# Minibinder design against a PadR-family transcription regulator

The target is a bacterial transcription regulator with a PadR N-terminal domain. Its site spans helices, strands and loops, mixing aromatic and aliphatic side chains with charged ones, most of them basic.

Target sequence: MKILSRAEEIILLSILKLESDAYGVSIREQICKDTGDTWSFASIYTPLDKLRKKGFVKKIKGNPLPERGGKRKFFYEVTPDGKKALIELYKTHRKVWSDVPRIELEFNGGSK

Starting sequence of the 91-residue helical minibinder: MSKKSKKKQKELSEEIEFLMQLLAYAAELLASGNSKEARKIANDLLKYVKKGLKVLIKEFEDPDKKDFVQFLLEEAEEMAEIAEEKEKASQ

Structure prediction before any mutation:
Amino acid sequence: MKILSRAEEIILLSILKLESDAYGVSIREQICKDTGDTWSFASIYTPLDKLRKKGFVKKIKGNPLPERGGKRKFFYEVTPDGKKALIELYKTHRKVWSDVPRIELEFNGGSK
Amino acid sequence: MSKKSKKKQKELSEEIEFLMQLLAYAAELLASGNSKEARKIANDLLKYVKKGLKVLIKEFEDPDKKDFVQFLLEEAEEMAEIAEEKEKASQ
């Protein structure tokens, strides 16, 4: 199973949230909404191309959203392999996080 | 590999970095507002970027670099369509 980088994980999840409306600009907007950080497009395009080469995303040509005027050439979709990689990553993250003491995660200067 | 070929491939790689920076700037202009001037600048940048990417596709020898440039060209075309739609809506 190929290991997802953090950028690859975030991009895959953003594509899933966008459904049939995932392209470079919308992916960037989704990441900003979810993380509060504005990524450069270089920081989106490089891992997005890597995900495509790994077989975790594919381009769908055509009109994904008729209400948008029907001019979009393509959008990104997560493949079954990409979803599988996300599920395995989530299972691993749950295991790794389950042993972290709550005080280490709730440090905000209020109590011990 | 000849000195001329290595120098040409380095120049092509520097051009793709430059075009990616312009693509990112155009995206920022389109995301940041409804200014008629910002959309005009973004449209002009995207025309320049698309022309440059089309040249790079022909000049790169490495199929992986050609493929990445094609990917960027498709993104630039999508962005230009969005810019054109916003410009018509503002009239």
């Amino acid at each position: 199973m190929k290991i997802l980088s953090r950028a690859e994980e975030i991009i895959l999840l953003s594509i899933l949230k966008l459904e049939s409306d995932a392209y470079g600009v919308s992916i960037r907007e989704q990441i900003c909404k979810d993380t509060g950080d504005t990524w450069s497009f270089a920081s989106i395009y490089t891992p997005l191309d890597k995900l495509r080469k790994k077989g975790f995303v594919k381009k769908i040509k055509g009109n994904p959203l008729p209400e948008r005027g029907g001019k979009r050439k393509f959008f990104y979709e997560v493949t079954p392999d990409g979803k599988k990689a996300l599920i395995e990553l989530y299972k691993t993250h749950r295991k790794v996080w389950s042993d972290v003491p709550r005080i280490e995660l709730e440090f905000n200067g209020g109590s011990k | 590999m000849s000195k001329k070929s290595k120098k040409k491939q380095k120049e092509l790689s520097e051009e793709i970095e430059f075009l990616m920076q312009l693509l990112a700037y155009a995206a920022e202009l389109l995301a940041s507002g409804n200014s008629k001037e910002a959309r005009k600048i973004a449209n002009d940048l995207l025309k320049y970027v698309k022309k440059g990417l089309k040249v790079l596709i022909k000049e790169f020898e490495d199929p992986d670099k050609k493929d990445f440039v094609q990917f960027l060209l498709e993104e630039a075309e999508e962005m230009a369509e969005i810019a054109e739609e916003k410009e018509k809506a503002s009239q």

At the start, binder helix 1 meets target R28, F41, A42 and Y45, while helix 3 covers a stretch that includes target Y23, V25, Y45, D49, K59 and Y76. All structures and binding outcomes here are computational predictions, not measurements. Each variant is made from, and compared with, the parent sequence, meaning the best design up to that point.

## A24G and E28D

Together, A24G and E28D are expected to enhance affinity. In helix 1, binder A24 rests against target F41, which glycine only grazes, and the shorter acid at 28 keeps the salt bridge to target R28. Binder M20 and E75 gain contacts with target Y45, and binder I82 with target R72, so the smaller residues may let the helices settle closer. Both changes enter the parent sequence.

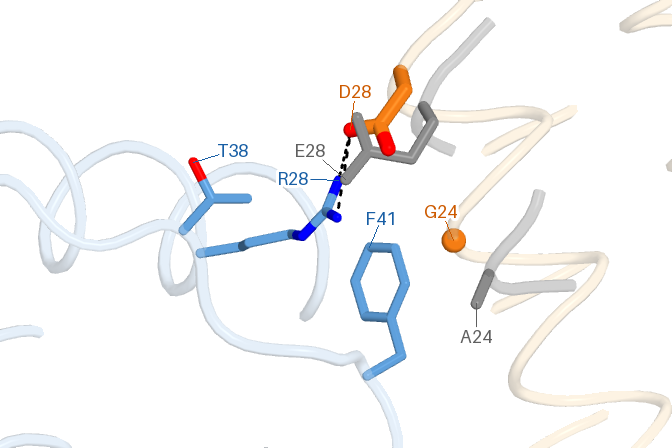
E28D and A24G near target R28, T38 and F41, with old side chains gray, new ones orange and target residues blue. The close-ups each come from a single predicted structure, whose polar contacts are dashed; some don't hold up in repeat predictions, and the text doesn't count them.

## D64L and E74K

The variant with D64L and E74K is predicted to bind worse. In helix 3 of the parent, D64 only brushes target K53, whereas E74 forms a salt bridge with target K59. The variant cannot be placed reliably, but setting one lysine opposite another is a plausible cost. Neither change is kept.

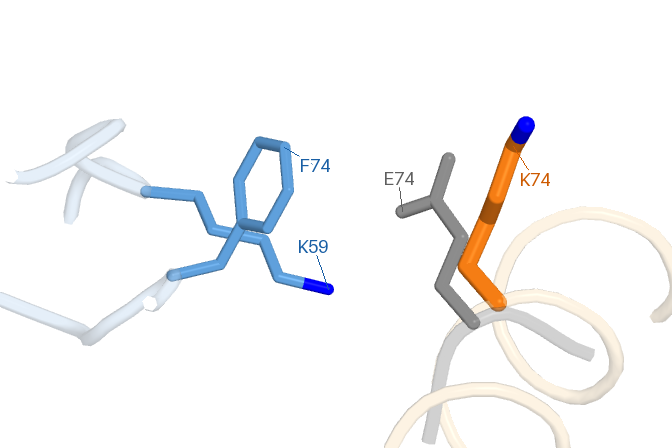
E74K beside target K59 and F74.

## G24A and Y25E

Predicted binding is weaker with G24A and Y25E, so the parent stands. The first change restores a methyl group near target R28 and F41; the second replaces a helix 1 tyrosine with no lasting target contact. No dependable complex emerges, and the contacts leave the cause open.

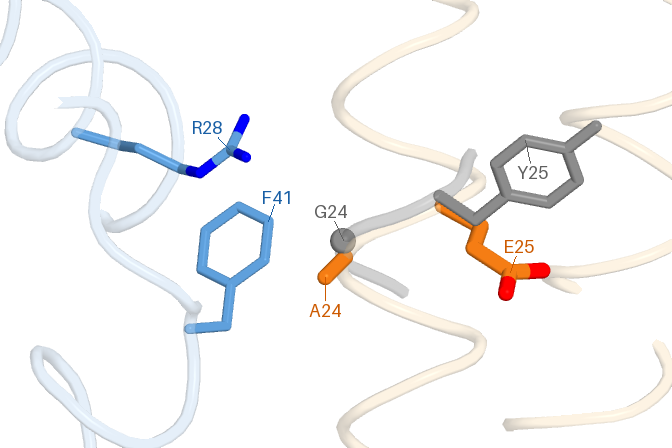
G24A and Y25E with target R28 and F41.

## D67G and F68I

D67G with F68I is predicted to boost binding, and both are carried forward. Glycine at helix 3 position 67 gives up a salt bridge to target R52 but removes an acid close to target D49. Binder F68 lies on target Y45, T46 and D49, while the smaller isoleucine meets A42 and Y45. Binder F71 trades target L48 and Y76 for G24 and F41, and binder L72 also reaches target F41. Less repulsion and rearranged hydrophobic packing may both contribute.

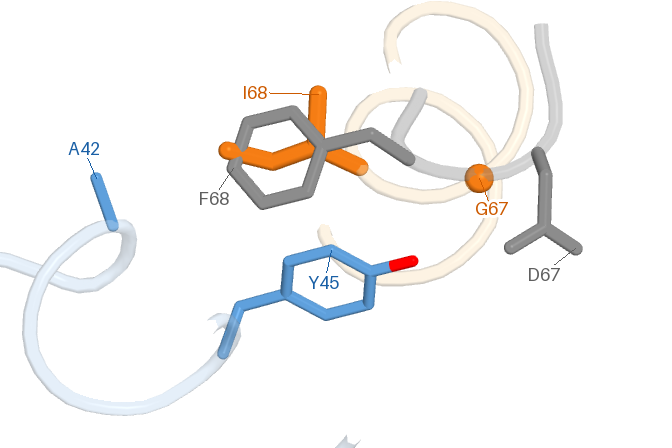
F68I and D67G near target A42 and Y45, with the old binder laid onto the new pose.

## A31K and E78V

The pair A31K and E78V is predicted to be helpful and joins the parent sequence. In helix 1, lysine skims target E29, as alanine does, and also C32. In helix 3, valine loses the glutamate's hydrogen bond to the backbone of target K73 but still leans on target Y23 and R72. These modest differences do not clearly explain the gain.

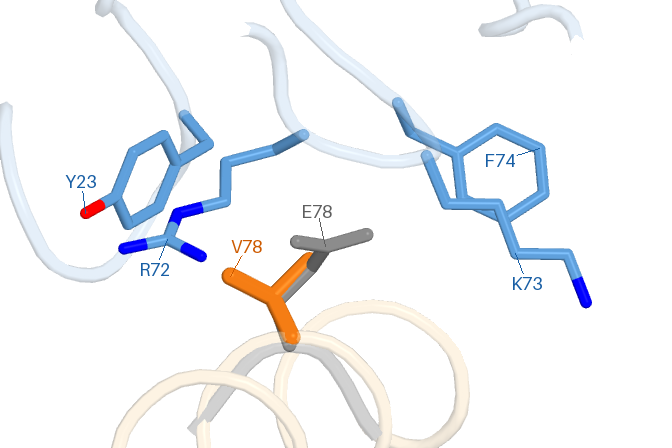
E78V among target Y23, R72, K73 and F74.

## F71M and I82L

F71M and I82L are expected to reduce affinity greatly and are dropped. Binder F71 sits against target G24, F41 and Y45; methionine keeps only Y45 of these and turns to target L48 and Y76. Leucine at 82 leaves target Y23 and R72 for V25, and binder I68 and L72 also switch partners. A flexible chain may substitute poorly for a broad ring, though neither change is tested alone.

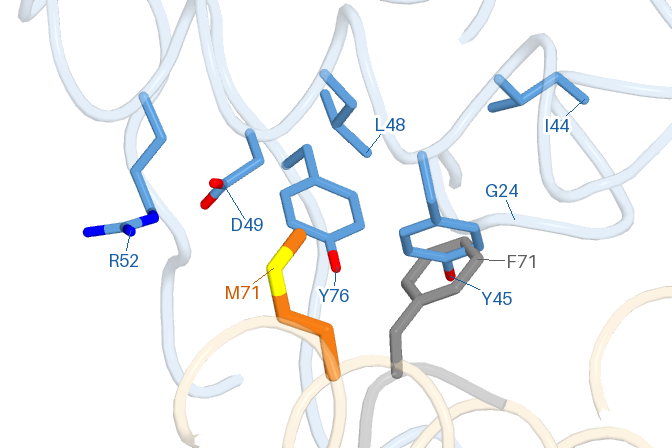
F71M with target residues including G24, Y45, L48 and Y76.

## F71Y, E74Q and E75A

With F71Y, E74Q and E75A, predicted binding is far weaker, and the parent is retained. Lacking a trustworthy pose, any explanation rests on the old contacts. Tyrosine adds a hydroxyl in largely nonpolar surroundings, glutamine removes the charge paired with target K59, and alanine cannot make the hydrogen bonds from binder E75 to the backbone of target G24 and V25.

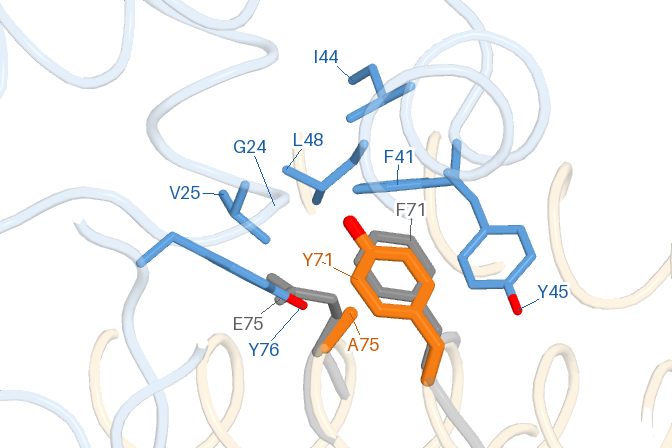
F71Y and E75A laid onto the parent's pose, near target G24, V25, F41 and Y45.

## I68V and I82V

The changes I68V and I82V are predicted to diminish binding and are not kept. Each removes one carbon from a helix 3 side chain. Binder V68 retains target Y45 but loses A42, and binder V82 hardly reaches target Y23 and R72. Thinner hydrophobic packing is the likely cost.

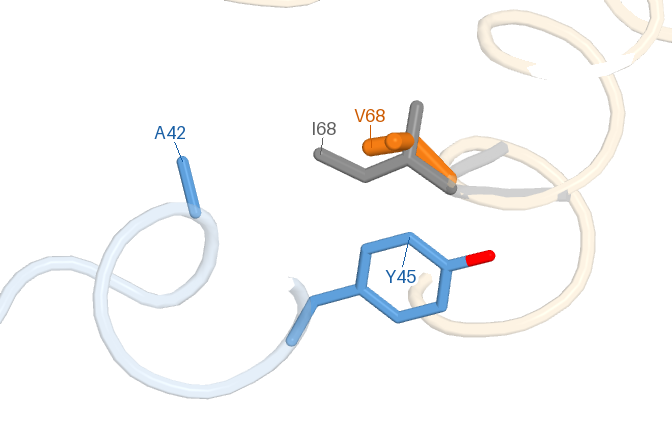
I68V beside target A42 and Y45.

## D28S, F71R and E74A

Combining D28S, F71R and E74A is predicted to be very harmful, leaving the parent unchanged. The acids that pair with target R28 and K59 both disappear, and a positive charge replaces the ring lying against target F41 and Y45. The variant has no well-defined binding mode, and any of these losses could matter.

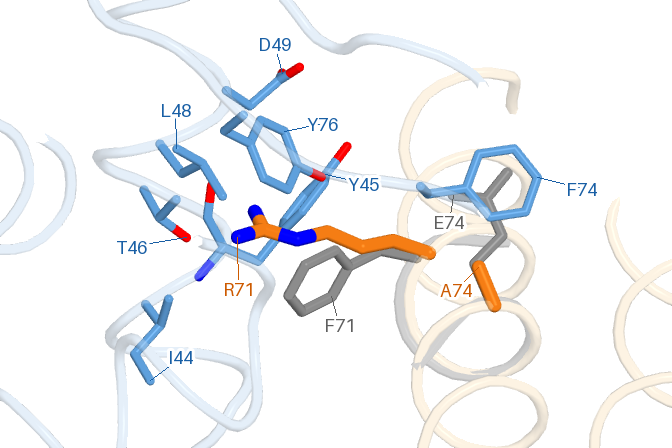
F71R and E74A laid onto the parent's pose, near target Y45, L48, F74 and Y76.

## E74Y, E75D and V78F

The variant carrying E74Y, E75D and V78F is predicted to bind far worse and is set aside. Tyrosine cannot form the salt bridge to target K59, aspartate has less reach toward the backbone of target G24 and V25, and phenylalanine may crowd target Y23. These remain guesses because the binder's placement is uncertain.

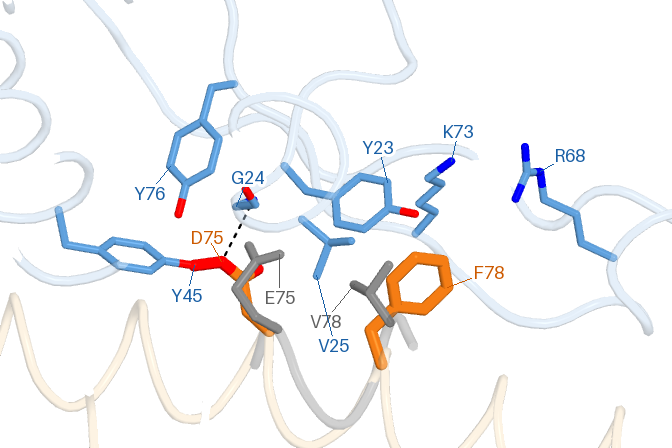
E75D and V78F with target residues including Y23, G24, V25 and K73.

## M20K and V78D

M20K and V78D are expected to reduce affinity sharply, so the parent stays. Both put charge at packing positions: binder M20 lies on target F41 and A42, and binder V78 on target Y23 and R72. Lysine may be unwelcome by the start of the target helix bearing F41, where backbone amides carry partial positive charge. No reliable structure is available to separate the two effects.

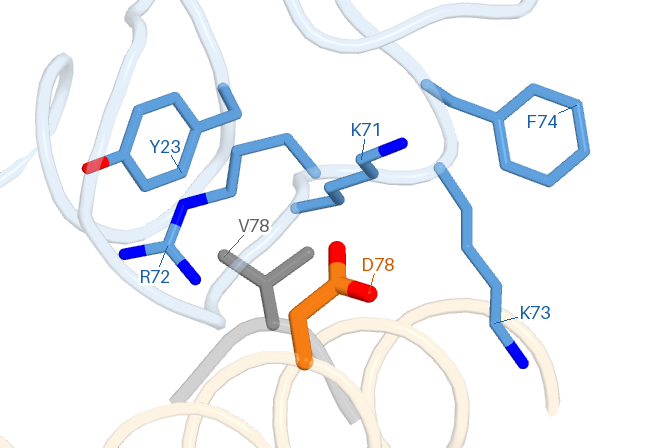
V78D near target Y23, K71, R72, K73 and F74.

## A27V and E75A

Predicted binding is much weaker with A27V and E75A, and neither is adopted. Helix 1 position 27 stays in only light contact with target V25 and R28, and no longer grazes target F41. Alanine at 75 loses the packing against target Y23 and G24 and the backbone hydrogen bonds to target G24 and V25, while binder V78 slips off target R72. Either these losses or valine's extra bulk could be responsible.

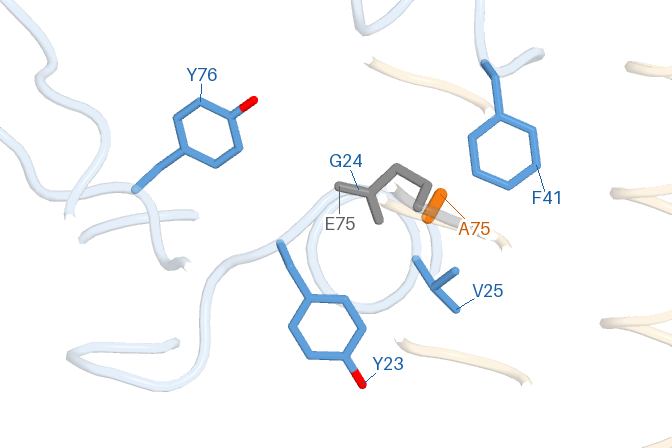
E75A with target Y23, G24, V25, F41 and Y76.

## A27D, F71T and I82L

A27D, F71T and I82L are predicted to diminish binding severely and are discarded. The binder shifts, with its D27 pairing with target R28 and its T71 hydrogen bonding to target K59. However, threonine keeps only target Y45 of the ring's partners, binder L82 scarcely meets target Y23, and binder I68 loses its packing. The new polar contacts apparently cannot repay the lost hydrophobic ones.

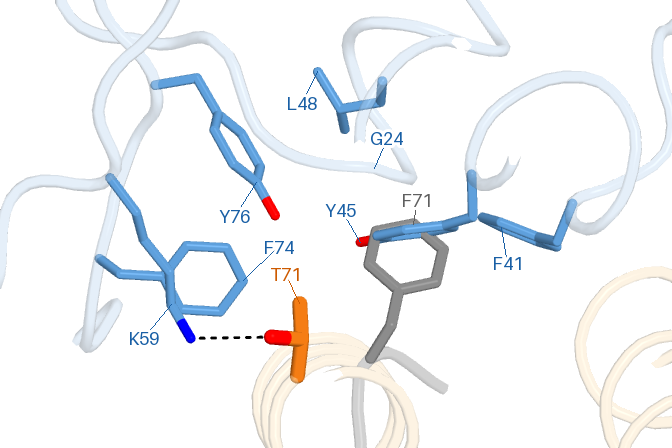
F71T with target residues including G24, F41, Y45 and K59.

## M79W and E81Y

With M79W and E81Y, the design is predicted to bind far worse, and the parent holds. In helix 3, binder M79 fits against target V25 and F41, where tryptophan may be too large. Tyrosine at 81 forfeits a salt bridge to target R72. The variant finds no convincing pose to support either explanation.

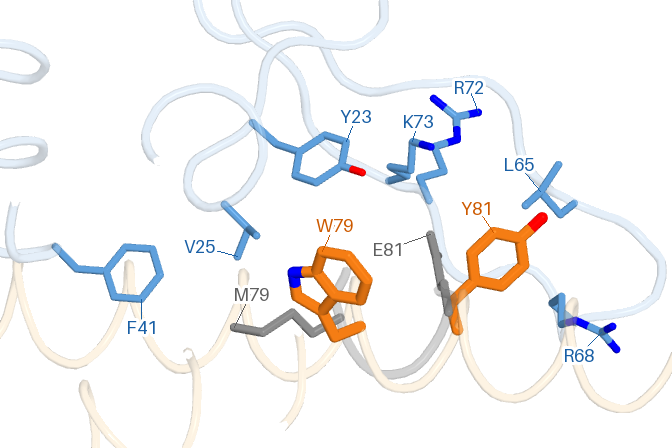
E81Y and M79W with target residues including V25, F41, R68 and R72.

## M20E and F71W

M20E with F71W is predicted to be harmless, with binding about unchanged, so the parent is not replaced. Glutamate preserves the packing against target F41 and A42 and adds hydrogen bonds to their backbone. Tryptophan keeps the phenylalanine's partners, extends to target I44 and L48, and hydrogen bonds to target Y76, while binder E75 loses target Y23. A larger aromatic seems tolerated, though the added contacts bring no net gain.

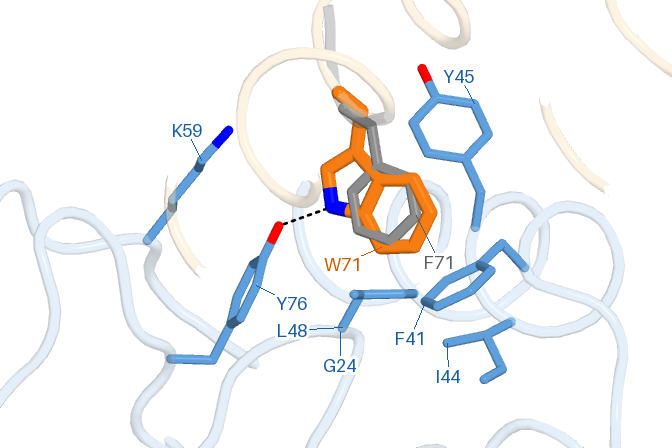
F71W among target residues including F41, I44, Y45, L48 and Y76.

## E75S, E77D and V78D

E75S, E77D and V78D are together expected to enhance affinity, and all enter the parent sequence. Serine gives up the backbone hydrogen bonds to target G24 and V25 and rests on target F41. Binder D77 loses the salt bridge to target K73, and binder D78 keeps target Y23 but not R72. Binder M20 gains target S40, and binder F71 gains target L48.

The contacts do not readily explain the improvement. It does show that the E75 hydrogen bonds are dispensable in this setting, and it suggests M20K as the liability in the earlier pairing with V78D.

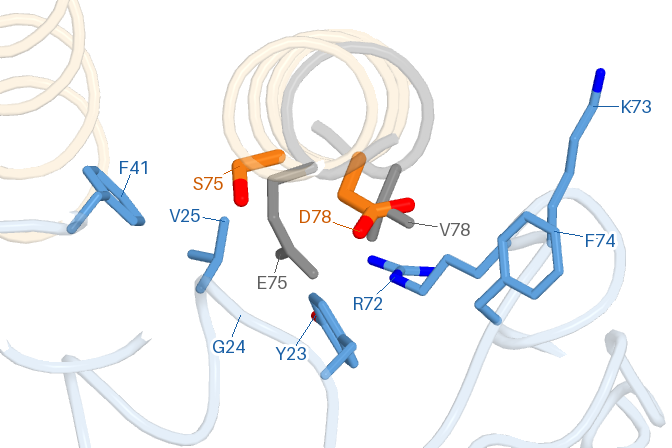
E75S and V78D with target residues including Y23, G24, V25 and F41.

## M20S and M79L

Predicted binding is stronger with M20S and M79L, and both are kept. Serine replaces methionine's packing with hydrogen bonds to the backbone of target F41 and A42, plausibly capping that helix. Leucine holds the same partners as binder M79, target V25 and F41. Binder A27 now settles on target F41 and binder F71 on target Y76, although binder K54 nears the like charge of target K71. The credit cannot be divided between the changes.

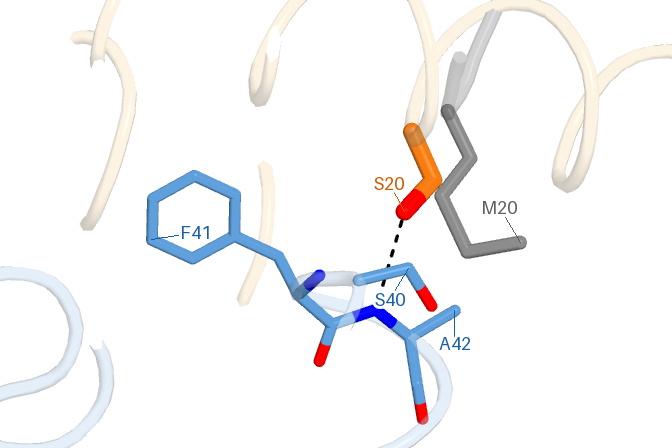
M20S beside target S40, F41 and A42.

## G24Q, L72K and E74Y

The set G24Q, L72K and E74Y is predicted to be highly harmful and is not retained. Glutamine adds bulk close to target R28 and F41, lysine replaces a leucine lying on that same ring, and tyrosine removes the charge paired with target K59. Each is a possible cause, since the complex cannot be modelled with confidence.

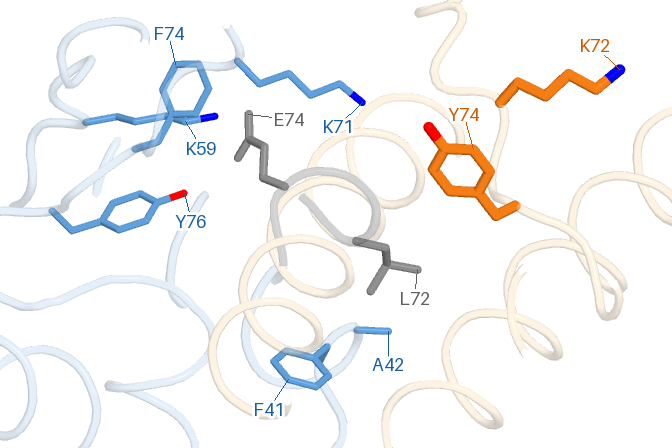
E74Y and L72K laid onto the parent's pose, near target F41, K59 and F74.

## The final design

The best design is the variant that introduces M20S and M79L, and it is predicted to bind far better than the start, with a confidently modelled interface. In all it carries M20S, A24G, E28D, A31K, D67G, F68I, E75S, E77D, E78D and M79L.

Final sequence: MSKKSKKKQKELSEEIEFLSQLLGYAADLLKSGNSKEARKIANDLLKYVKKGLKVLIKEFEDPDKKGIVQFLLESADDLAEIAEEKEKASQ

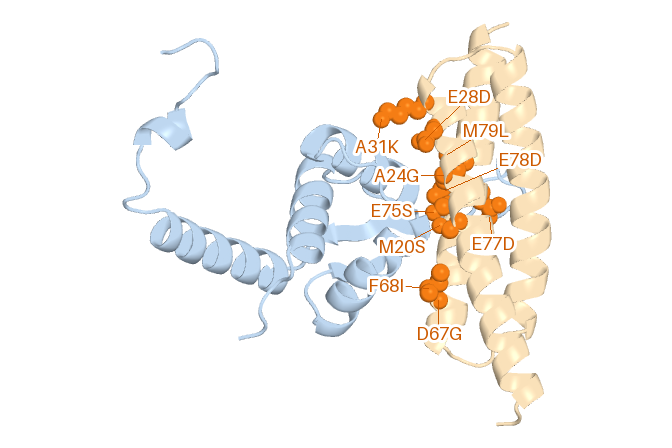
The final complex, with the target pale blue, the binder pale orange and side chains that differ from the start as orange spheres.

## What this target wants from a binder

The predictions favor a hydrophobic center around target F41 and Y45. Binder position 71 suits phenylalanine, with tryptophan apparently tolerated, supported by aliphatic residues: isoleucine at 68 and 82, and leucine at 23, 72 and 79. Small binder residues are favored close to target F41, namely G24, A27 and S75, along with S20 to hydrogen bond to the target backbone.

Around this center, the favored design offers acids to basic residues: binder D28 pairs with target R28, binder E74 with target K59, binder D77 with target K71, and binder D78 and E81 with target R68.

Because changes come in groups, lessons about single positions are inferences. With that limit, the predictions argue against a nonaromatic residue at binder position 71, loss of the acid at 74, lysine at 20 or 72, alanine at 75, added bulk at 24 or 27, large aromatics at 78 or 79, and trimming the isoleucines at 68 and 82.